# Reshaping an antibody interface against an HxlR regulator

The target is an HxlR family transcriptional regulator from Streptomyces.

Target sequence: MTRRRQDSDVCGVTAAIAVVDGKWKTALLWLLESGPHRPAELRRRLPGLSEKVLTEALREMAADGLVHREVYDVLPPKTVYSLTAFGRELAEALAPLSDWGHRRLERLAEAARPAS

Starting antibody Fv, with heavy chain (HC) and light chain (LC) each numbered sequentially: VH: EVQLQESGPSLVKPSQTLSLTCSVTGDSRSSRYWSWIRKFPGNKLEYMGYILFFGITDYHPSLKSRISITRDTSKNQHYLQLSSVTTEDTATYYCANNRQGYWGEGTLVTVSA VL: DIVLTQSPATLSVTPGDSVSLSCRASQSISDYLHWYQQKSHESPRLLIKYTNERMSGIPSRFSGSGSGTDFTLSINSVETEDFGMYFCQQAFQPHYTFGGGTKLEIK

Predicted starting complex, target first:
């Protein structure tokens, strides 16, 4: 398990951003907040997410302590991902940033609106 | 502070479509998901479904053929449509982001023949 | 469907008593259980999420415990403002479900 500890030890915000840095990790965090998911369910809900990219993102999120992987001993084997308590804490911590981001999107949409 | 307010008809006839609007005001308009929950006479709660920010939905299986939850982010509104209603759909309807603890005041909808 | 069974259906107590409300799930839901309070003419209020995480502004006399299939909401030294309905809700898998509720009433 490895984080960019030398860079992230300078600032807590930088450390937090490092664990969601990537195209898909925030979307995966939001989906897993709704409950445990199988990999196929995650891919179905995120069009364009390849199996290779999903597997790597989940592995990294697990290494960062954000998700838990459970394997059920059945045939075929069944793998389910869920958020850890630490992952749920991160999801809550991101809510104010998400609010700010949506206000930014409103400003961009208003600037693009034709004058009426 | 975040406020949610349901609006729509209080009386609907059987076989019609129930349409409700949830208007969100305040700082948490960007909630990750929006839910519709109803409370039947006799204090039974039913989680009807939700819509995630990018439009991903999940619905109660018994409702999936007649429910639609949609959103309009430019108006900060979320909508519930429930088609082919019967008297068994009489309930108080809430919009919510229940994991963040935000609930509307609820609106009583009566379905009567 | 994951069925949540709450017991007792009604709990009559005197202010100052300590009480426990039970919620049992028909299958393991890990710690994905939330507790709500609903007083007459009010919307539900989220008290505890994920079994034991008390929401901001909720008095410390409320606590949650359990895991898997058996969950408990405890209220130490019930106050007059605590009377009303209490519901559990599972957030383990869609479609989410609620328990039938426990009415906490004055003896």
């Amino acid at each position: 398990m490895t984080r960019r500890r030398q860079d992230s030890d300078v600032c807590g915000v930088t450390a937090a951003i490092a664990v969601v840095d990537g195209k898909w990790k925030t979307a995966l965090l939001w989906l897993l907040e709704s409950g445990p998911h199988r990999p196929a369910e995650l891919r179905r809900r995120l069009p364009g997410l390849s199996e290779k990219v999903l597997t790597e993102a989940l592995r990294e999120m697990a290494a960062d302590g954000l998700v838990h992987r459970e394997v059920y001993d059945v045939l075929p084997p069944k793998t389910v991902y869920s958020l850890t308590a630490f992952g749920r804490e991160l999801a809550e911590a991101l809510a104010p940033l998400s609010d700010w981001g949506h206000r930014r999107l409103e400003r961009l949409a208003e600037a693009a609106r034709p004058a009426s | 502070e975040v406020q949610l307010q349901e609006s729509g008809p209080s009386l609907v006839k059987p076989s019609q479509t129930l349409s409700l609007t949830c208007s969100v005001t305040g700082d948490s308009r960007s909630s990750r998901y929006w839910s519709w929950i109803r409370k039947f006479p006799g204090n039974k709660l039913e989680y009807m479904g939700y819509i995630l920010f990018f439009g991903i939905t999940d619905y109660h299986p018994s409702l999936k053929s007649r429910i639609s939850i949609t959103r309009d982010t430019s108006k900060n509104q979320h909508y519930l449509q429930l088609s082919s209603v019967t008297t068994e759909d009489t309930a108080t309807y809430y919009c919510a982001n229940n994991r963040q603890g935000y609930w509307g005041e609820g609106t009583l909808v009566t379905v009567s023949a | 469907d994951i069925v949540l069974t709450q017991s007792p259906a009604t709990l009559s107590v005197t202010p100052g008593d300590s009480v426990s409300l039970s919620c049992r799930a028909s299958q393991s839901i890990s710690d994905y259980l939330h507790w709500y309070q609903q007083k007459s003419h009010e919307s539900p209020r989220l008290l505890i999420k994920y079994t034991n995480e008390r929401m901001s502004g909720i008095p410390s006399r409320f606590s949650g415990s359990g895991s898997g299939t058996d969950f408990t909401l405890s209220i130490n030294s019930v106050e007059t403002e605590d009377f009303g309905m209490y519901f559990c809700q599972q957030a383990f898998q869609p479609h989410y479900t609620f328990g039938g509720g426990t009415k906490l009433e004055i003896k």

All structures and binding effects here are computed predictions, not laboratory measurements.

## CDR-H1 and the surrounding loops

The first variant combines HC S30R, HC Y50I and LC F92L, and its predicted binding outlook is strongly negative. Originally, HC S30 in CDR-H1 grazes target D99 and H102, HC Y50 in CDR-H2 grazes target S34 and R45, and LC F92 in CDR-L3 rests on target P36. The variant has no reliable pose, so the cause stays open.

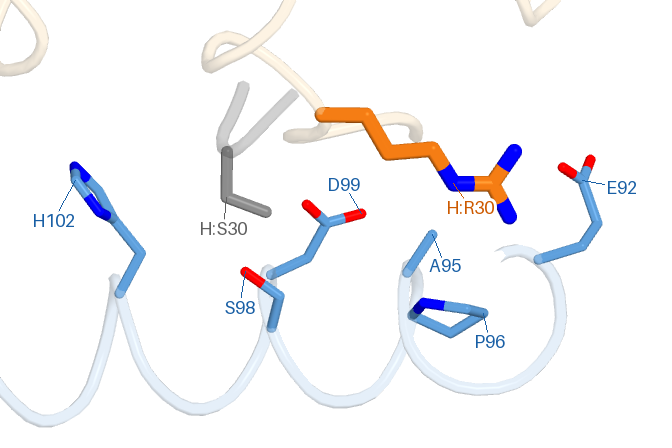
HC S30R near target S98, D99 and H102, with the old side chain gray, the new one orange and target residues blue. Each close-up shows one of several predicted models, with close polar atoms joined by dashes; the description keeps to bonds found in a majority of the models.

Swap in HC S30T, HC R32H, HC R99H and LC Y96Q, and the antibody ends up a weaker predicted binder. HC H32 keeps the packing on target W30 but trades a salt bridge with target E33 for contact with target S98. HC R99 in CDR-H3 and LC Y96 in CDR-L3 had hydrogen-bonded to the backbone of target E33 and S34, respectively, which their shorter replacements only brush. HC T30 finds no stable partner. New packing elsewhere apparently cannot compensate.

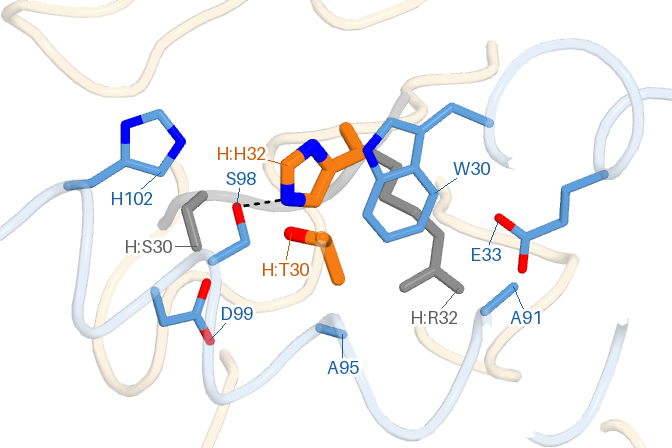
HC R32H and HC S30T near target W30, E33, S98 and D99.

With HC S30A, HC R32Y and HC T57S applied, predicted binding is maintained. HC Y32 still lies against target W30 and hydrogen-bonds to the backbone of target A95, perhaps offsetting the lost salt bridge. The other two positions had only glancing contacts to lose. The starting design remains the best design so far.

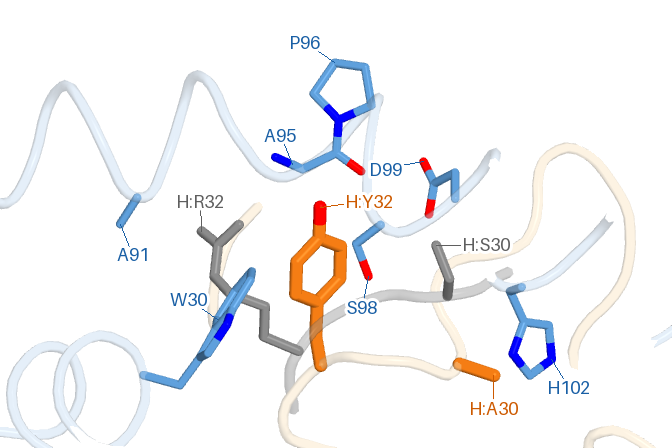
HC R32Y and HC S30A near target W30, A95 and H102.

## Target R45, R88 and P36

Against the target, the HC D58E and LC D31E variant is predicted to perform worse than the best design so far. Both substitutions lengthen an acidic side chain by one carbon. HC E58 in CDR-H2 preserves a salt bridge with target R45, while LC E31 in CDR-L1 loses one with target R88. That loss is a plausible cause, though the pair is not tested separately.

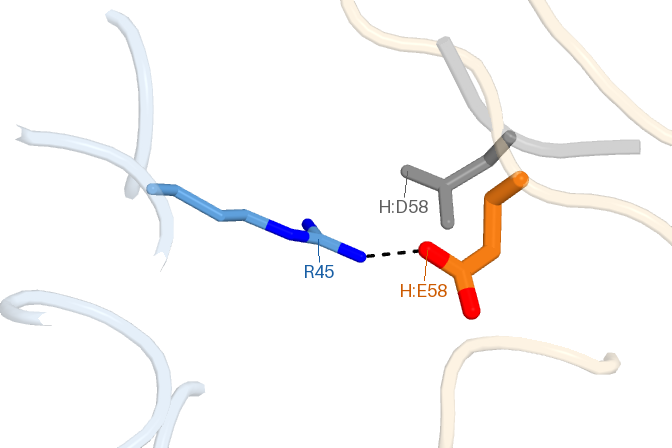
HC D58E beside target R45.

For HC S28G, HC S30T, HC F53L and LC Y32L, the computed outlook is sharply negative. Of the original residues, only LC Y32 in CDR-L1 makes substantial contact, packing on target P36. Aromatic rings suit proline's ring, and leucine may fit less well, but without a trustworthy pose this is conjecture.

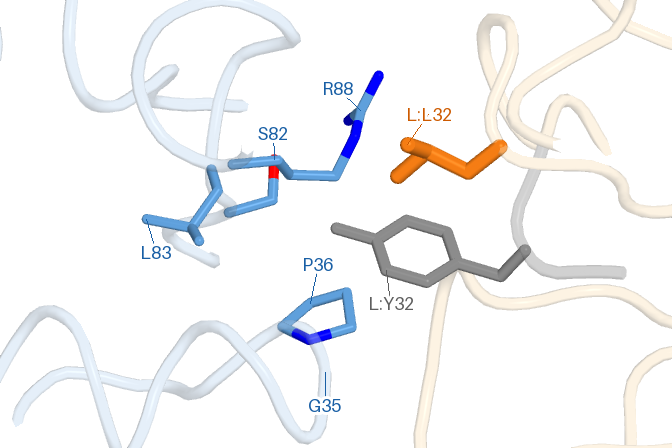
LC Y32L near target G35, P36 and R88.

## Around target W30, D99 and H102

Introduce HC S30E, HC F53R and LC Y96M, and the modelled binder is weaker. No dependable pose emerges. Methionine lacks the hydroxyl that LC Y96 can offer the target S34 backbone, and glutamate at HC 30 might be repelled by target D99.

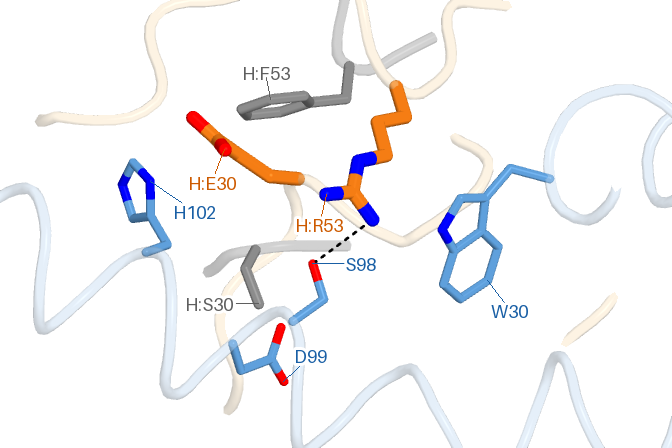
HC S30E and HC F53R near target W30, D99 and H102.

With HC Y50Q, HC F53D, LC D31S and LC Y50F in place, expected binding holds level. HC F53 in CDR-H2 had no steady partner, whereas aspartate packs on target W30 and hydrogen-bonds to target H102. HC S28 also gains a hydrogen bond to target D99, and HC Q50 stays marginal. LC S31 gives up the salt bridge to target R88, but LC F50 in CDR-L2 still packs on that arginine without a hydroxyl. Gains and losses seem to cancel.

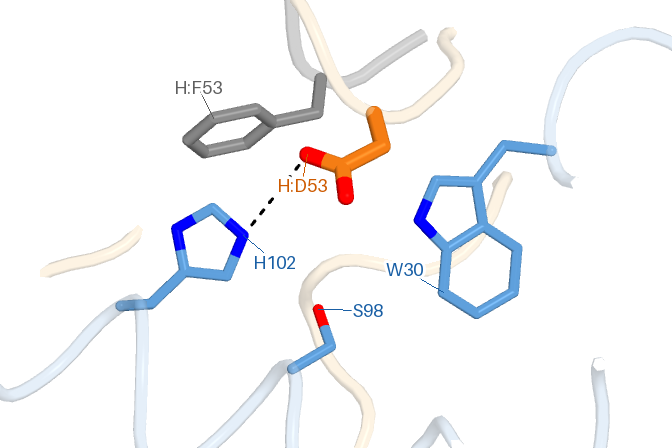
HC F53D near target W30, S98 and H102.

The variant carrying HC S30Q, LC D31E, LC Y50Q and LC F92V is predicted to perform far worse than the best design so far. It removes the aromatic rings that lay against target R88 and P36, which may matter, although the pose is too uncertain to show new contacts.

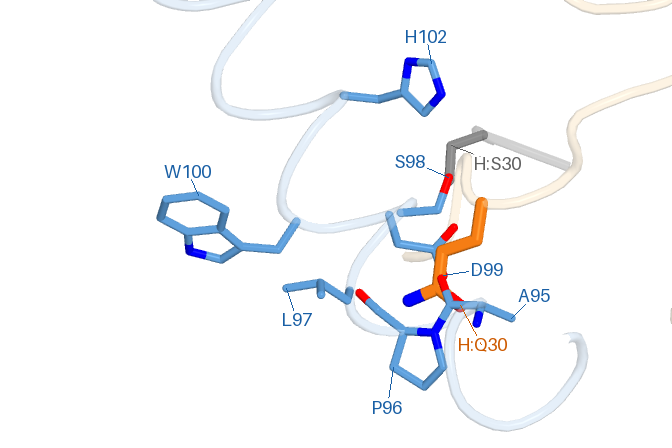
HC S30Q near target S98, D99 and H102, with the variant overlaid on the earlier design's pose.

## The target's E33 to P36 stretch

HC L52F, HC R99P, LC Y32R and LC K49H together have a neutral predicted outlook. HC F52 in CDR-H2 firms up a faint contact with target L31. HC P99 loses the hydrogen bond to the target E33 backbone, but LC R32 now bonds to the backbone of target L32 and E33 while packing on target G35 and P36. One arginine may be standing in for another. Salt bridges from framework LC K49 to target E92 and from LC D31 to target R88 both disappear, suggesting neither is essential.

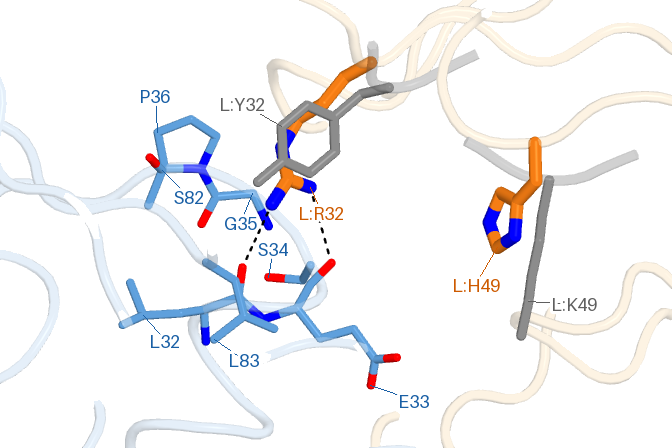
LC Y32R and LC K49H near target L32, E33, G35 and P36.

Swap in HC R99N and LC Y50Q, and the result is a much weaker predicted binder, with no credible pose. The original residues engaged target E33, S34 and R88. Since proline was tolerated at HC 99, and both variants with LC Y50Q fare badly, suspicion leans toward the lost ring against target R88.

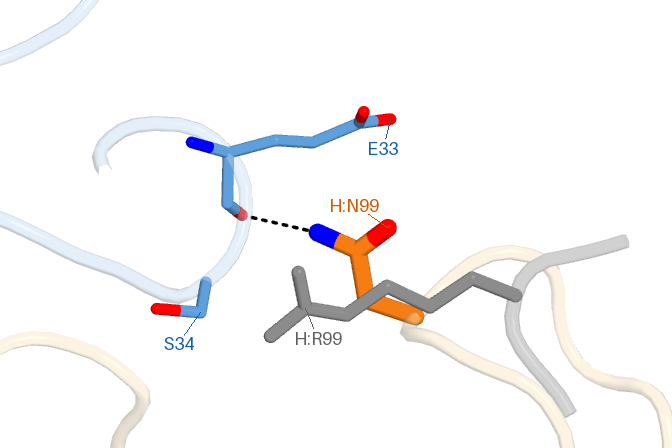
HC R99N near target E33 and S34.

With HC R32G and HC F53Y applied, predicted binding is enhanced. Glycine gives up the packing on target W30 and the salt bridge to target E33, while HC Y53 takes up contact with that tryptophan. HC Y33 and HC Y50 now pack on target S34 in place of HC R99, and HC Y50 also hydrogen-bonds to it. Removing a bulky arginine may let the loops settle differently. This becomes the best design so far.

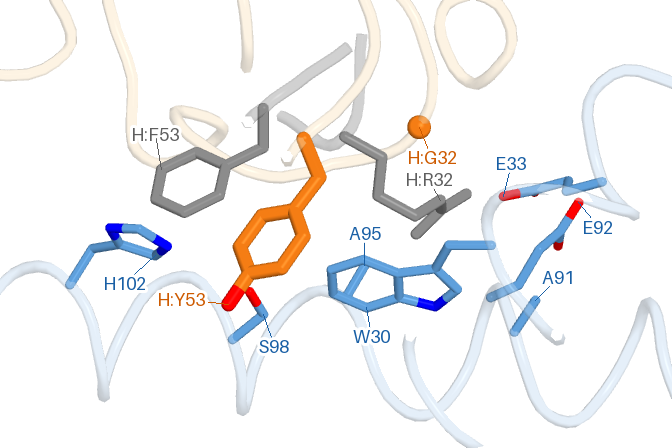
HC R32G and HC F53Y near target W30 and E33.

Against the target, the HC G32Y, HC Y50L, HC F54Y and LC Y96Q variant is expected to fall far below that design. Its pose is unresolved. HC Y50 and LC Y96 both hydrogen-bonded to target S34, so replacing them together may be costly. HC F54 in CDR-H2 had packed on target A27 and L46, a greasy spot that might not welcome a hydroxyl.

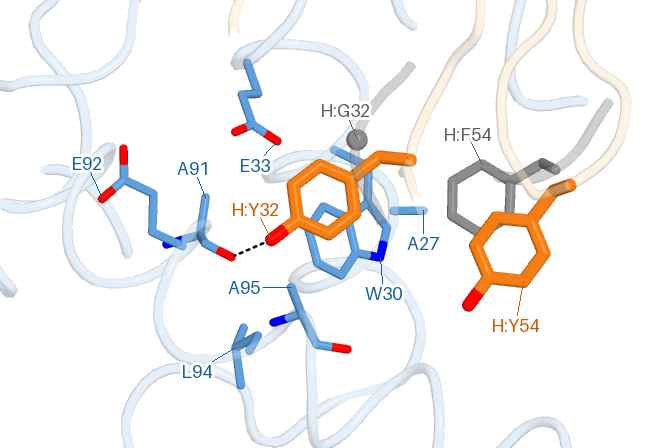
HC G32Y and HC F54Y near target A27, W30 and E33.

## CDR-L3 and the heavy-chain loops

The computed outlook for HC R29Y with LC P94L is neutral. HC R29 in CDR-H1 had a salt bridge to target E106 and a backbone hydrogen bond to target D99, and tyrosine keeps neither. In CDR-L3, LC L94 packs on target H37, where proline made no lasting contact, possibly balancing the loss. Neither substitution is kept.

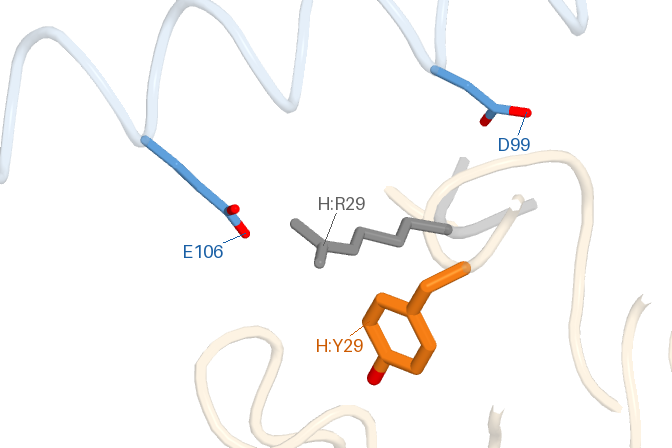
HC R29Y near target D99 and E106.

Bring in HC Y53S, LC Y32H and LC P94L, and the antibody becomes a stronger predicted binder. The contacts explain little of this. HC S53 retains only a trace of the packing on target W30, LC H32 packs on target P36 as tyrosine did, and LC L94 just skims target S34, H37 and R45. The HC T57 backbone gains a hydrogen bond to target R45, while HC R99 leaves target A95 and LC D31 loses its salt bridge. All three substitutions carry forward.

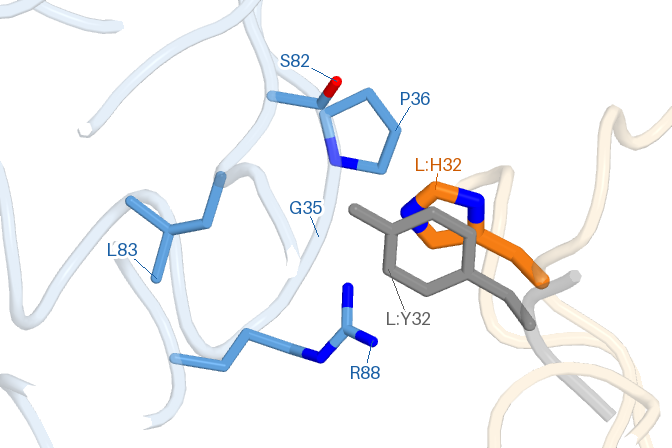
LC Y32H near target G35, P36 and R88.

With HC S30T, HC L52I, HC D58E and LC F92Y added, modelled binding improves. HC S30 had only a backbone hydrogen bond to target D99. Threonine keeps it, adds hydrogen bonds to target S98 and D99, and packs on target D99 and H102. HC I52 extends its packing from target L31 to W30. HC E58 forms a salt bridge with target R45, which aspartate by now hardly reached. LC Y92 stays on target P36, its added hydroxyl well suited to a new hydrogen bond with target Y72. LC L94 gains packing on target G35, though HC Y50 loses its hydrogen bonds.

All four are kept. HC S30T and HC D58E also appeared in poorer variants, so their value may depend on the surrounding residues.

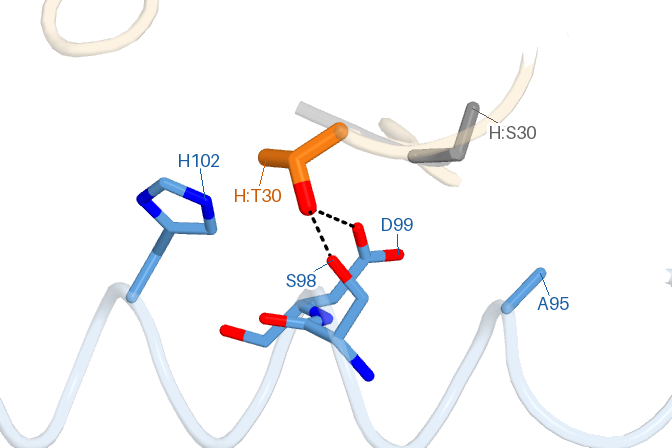
HC S30T near target S98, D99 and H102.

## What this target wants from a binder

That last variant is the overall best, with a confidently modelled interface and far better predicted binding than the start. It carries HC S30T, R32G, L52I, F53S and D58E, plus LC Y32H, F92Y and P94L.

Final sequence: VH: EVQLQESGPSLVKPSQTLSLTCSVTGDSRTSGYWSWIRKFPGNKLEYMGYIISFGITEYHPSLKSRISITRDTSKNQHYLQLSSVTTEDTATYYCANNRQGYWGEGTLVTVSA VL: DIVLTQSPATLSVTPGDSVSLSCRASQSISDHLHWYQQKSHESPRLLIKYTNERMSGIPSRFSGSGSGTDFTLSINSVETEDFGMYFCQQAYQLHYTFGGGTKLEIK

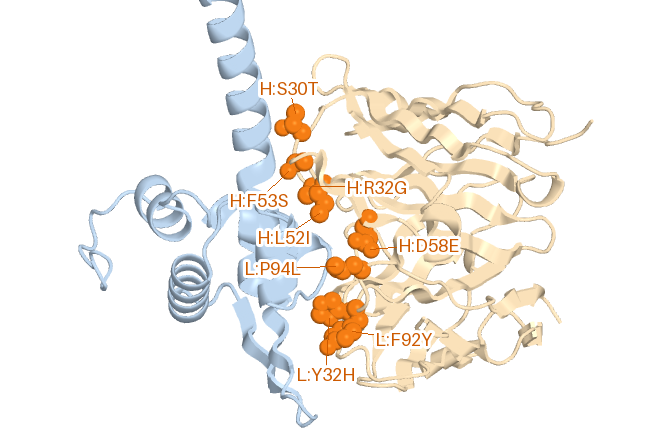
The final complex, with the target pale blue, the binder pale orange and side chains that differ from the start as orange spheres.

The predictions favor hydrophobic side chains at HC 52, 54 and 56 over target A27, W30 and L31. Along the target's S34 to H37 stretch, they favor tyrosines at HC 33, HC 50 and LC 96 around S34, rings at LC 32 and LC 92 against P36, and leucine at LC 94. A small hydroxyl-bearing residue at HC 30 suits target S98 and D99, and HC 32 and 53 can be small.

Complementary charges complete the modelled interface: HC E58 meets target R45, HC R99 meets target E33, and LC E53 meets target R88, alongside the ring of LC Y50.

Because substitutions always came in groups, the cautions are inferences. The predictions disfavor long side chains at HC 30, aliphatic replacements at HC 50 or LC 92, glutamate at LC 31, glutamine at LC 50, and giving up LC Y96.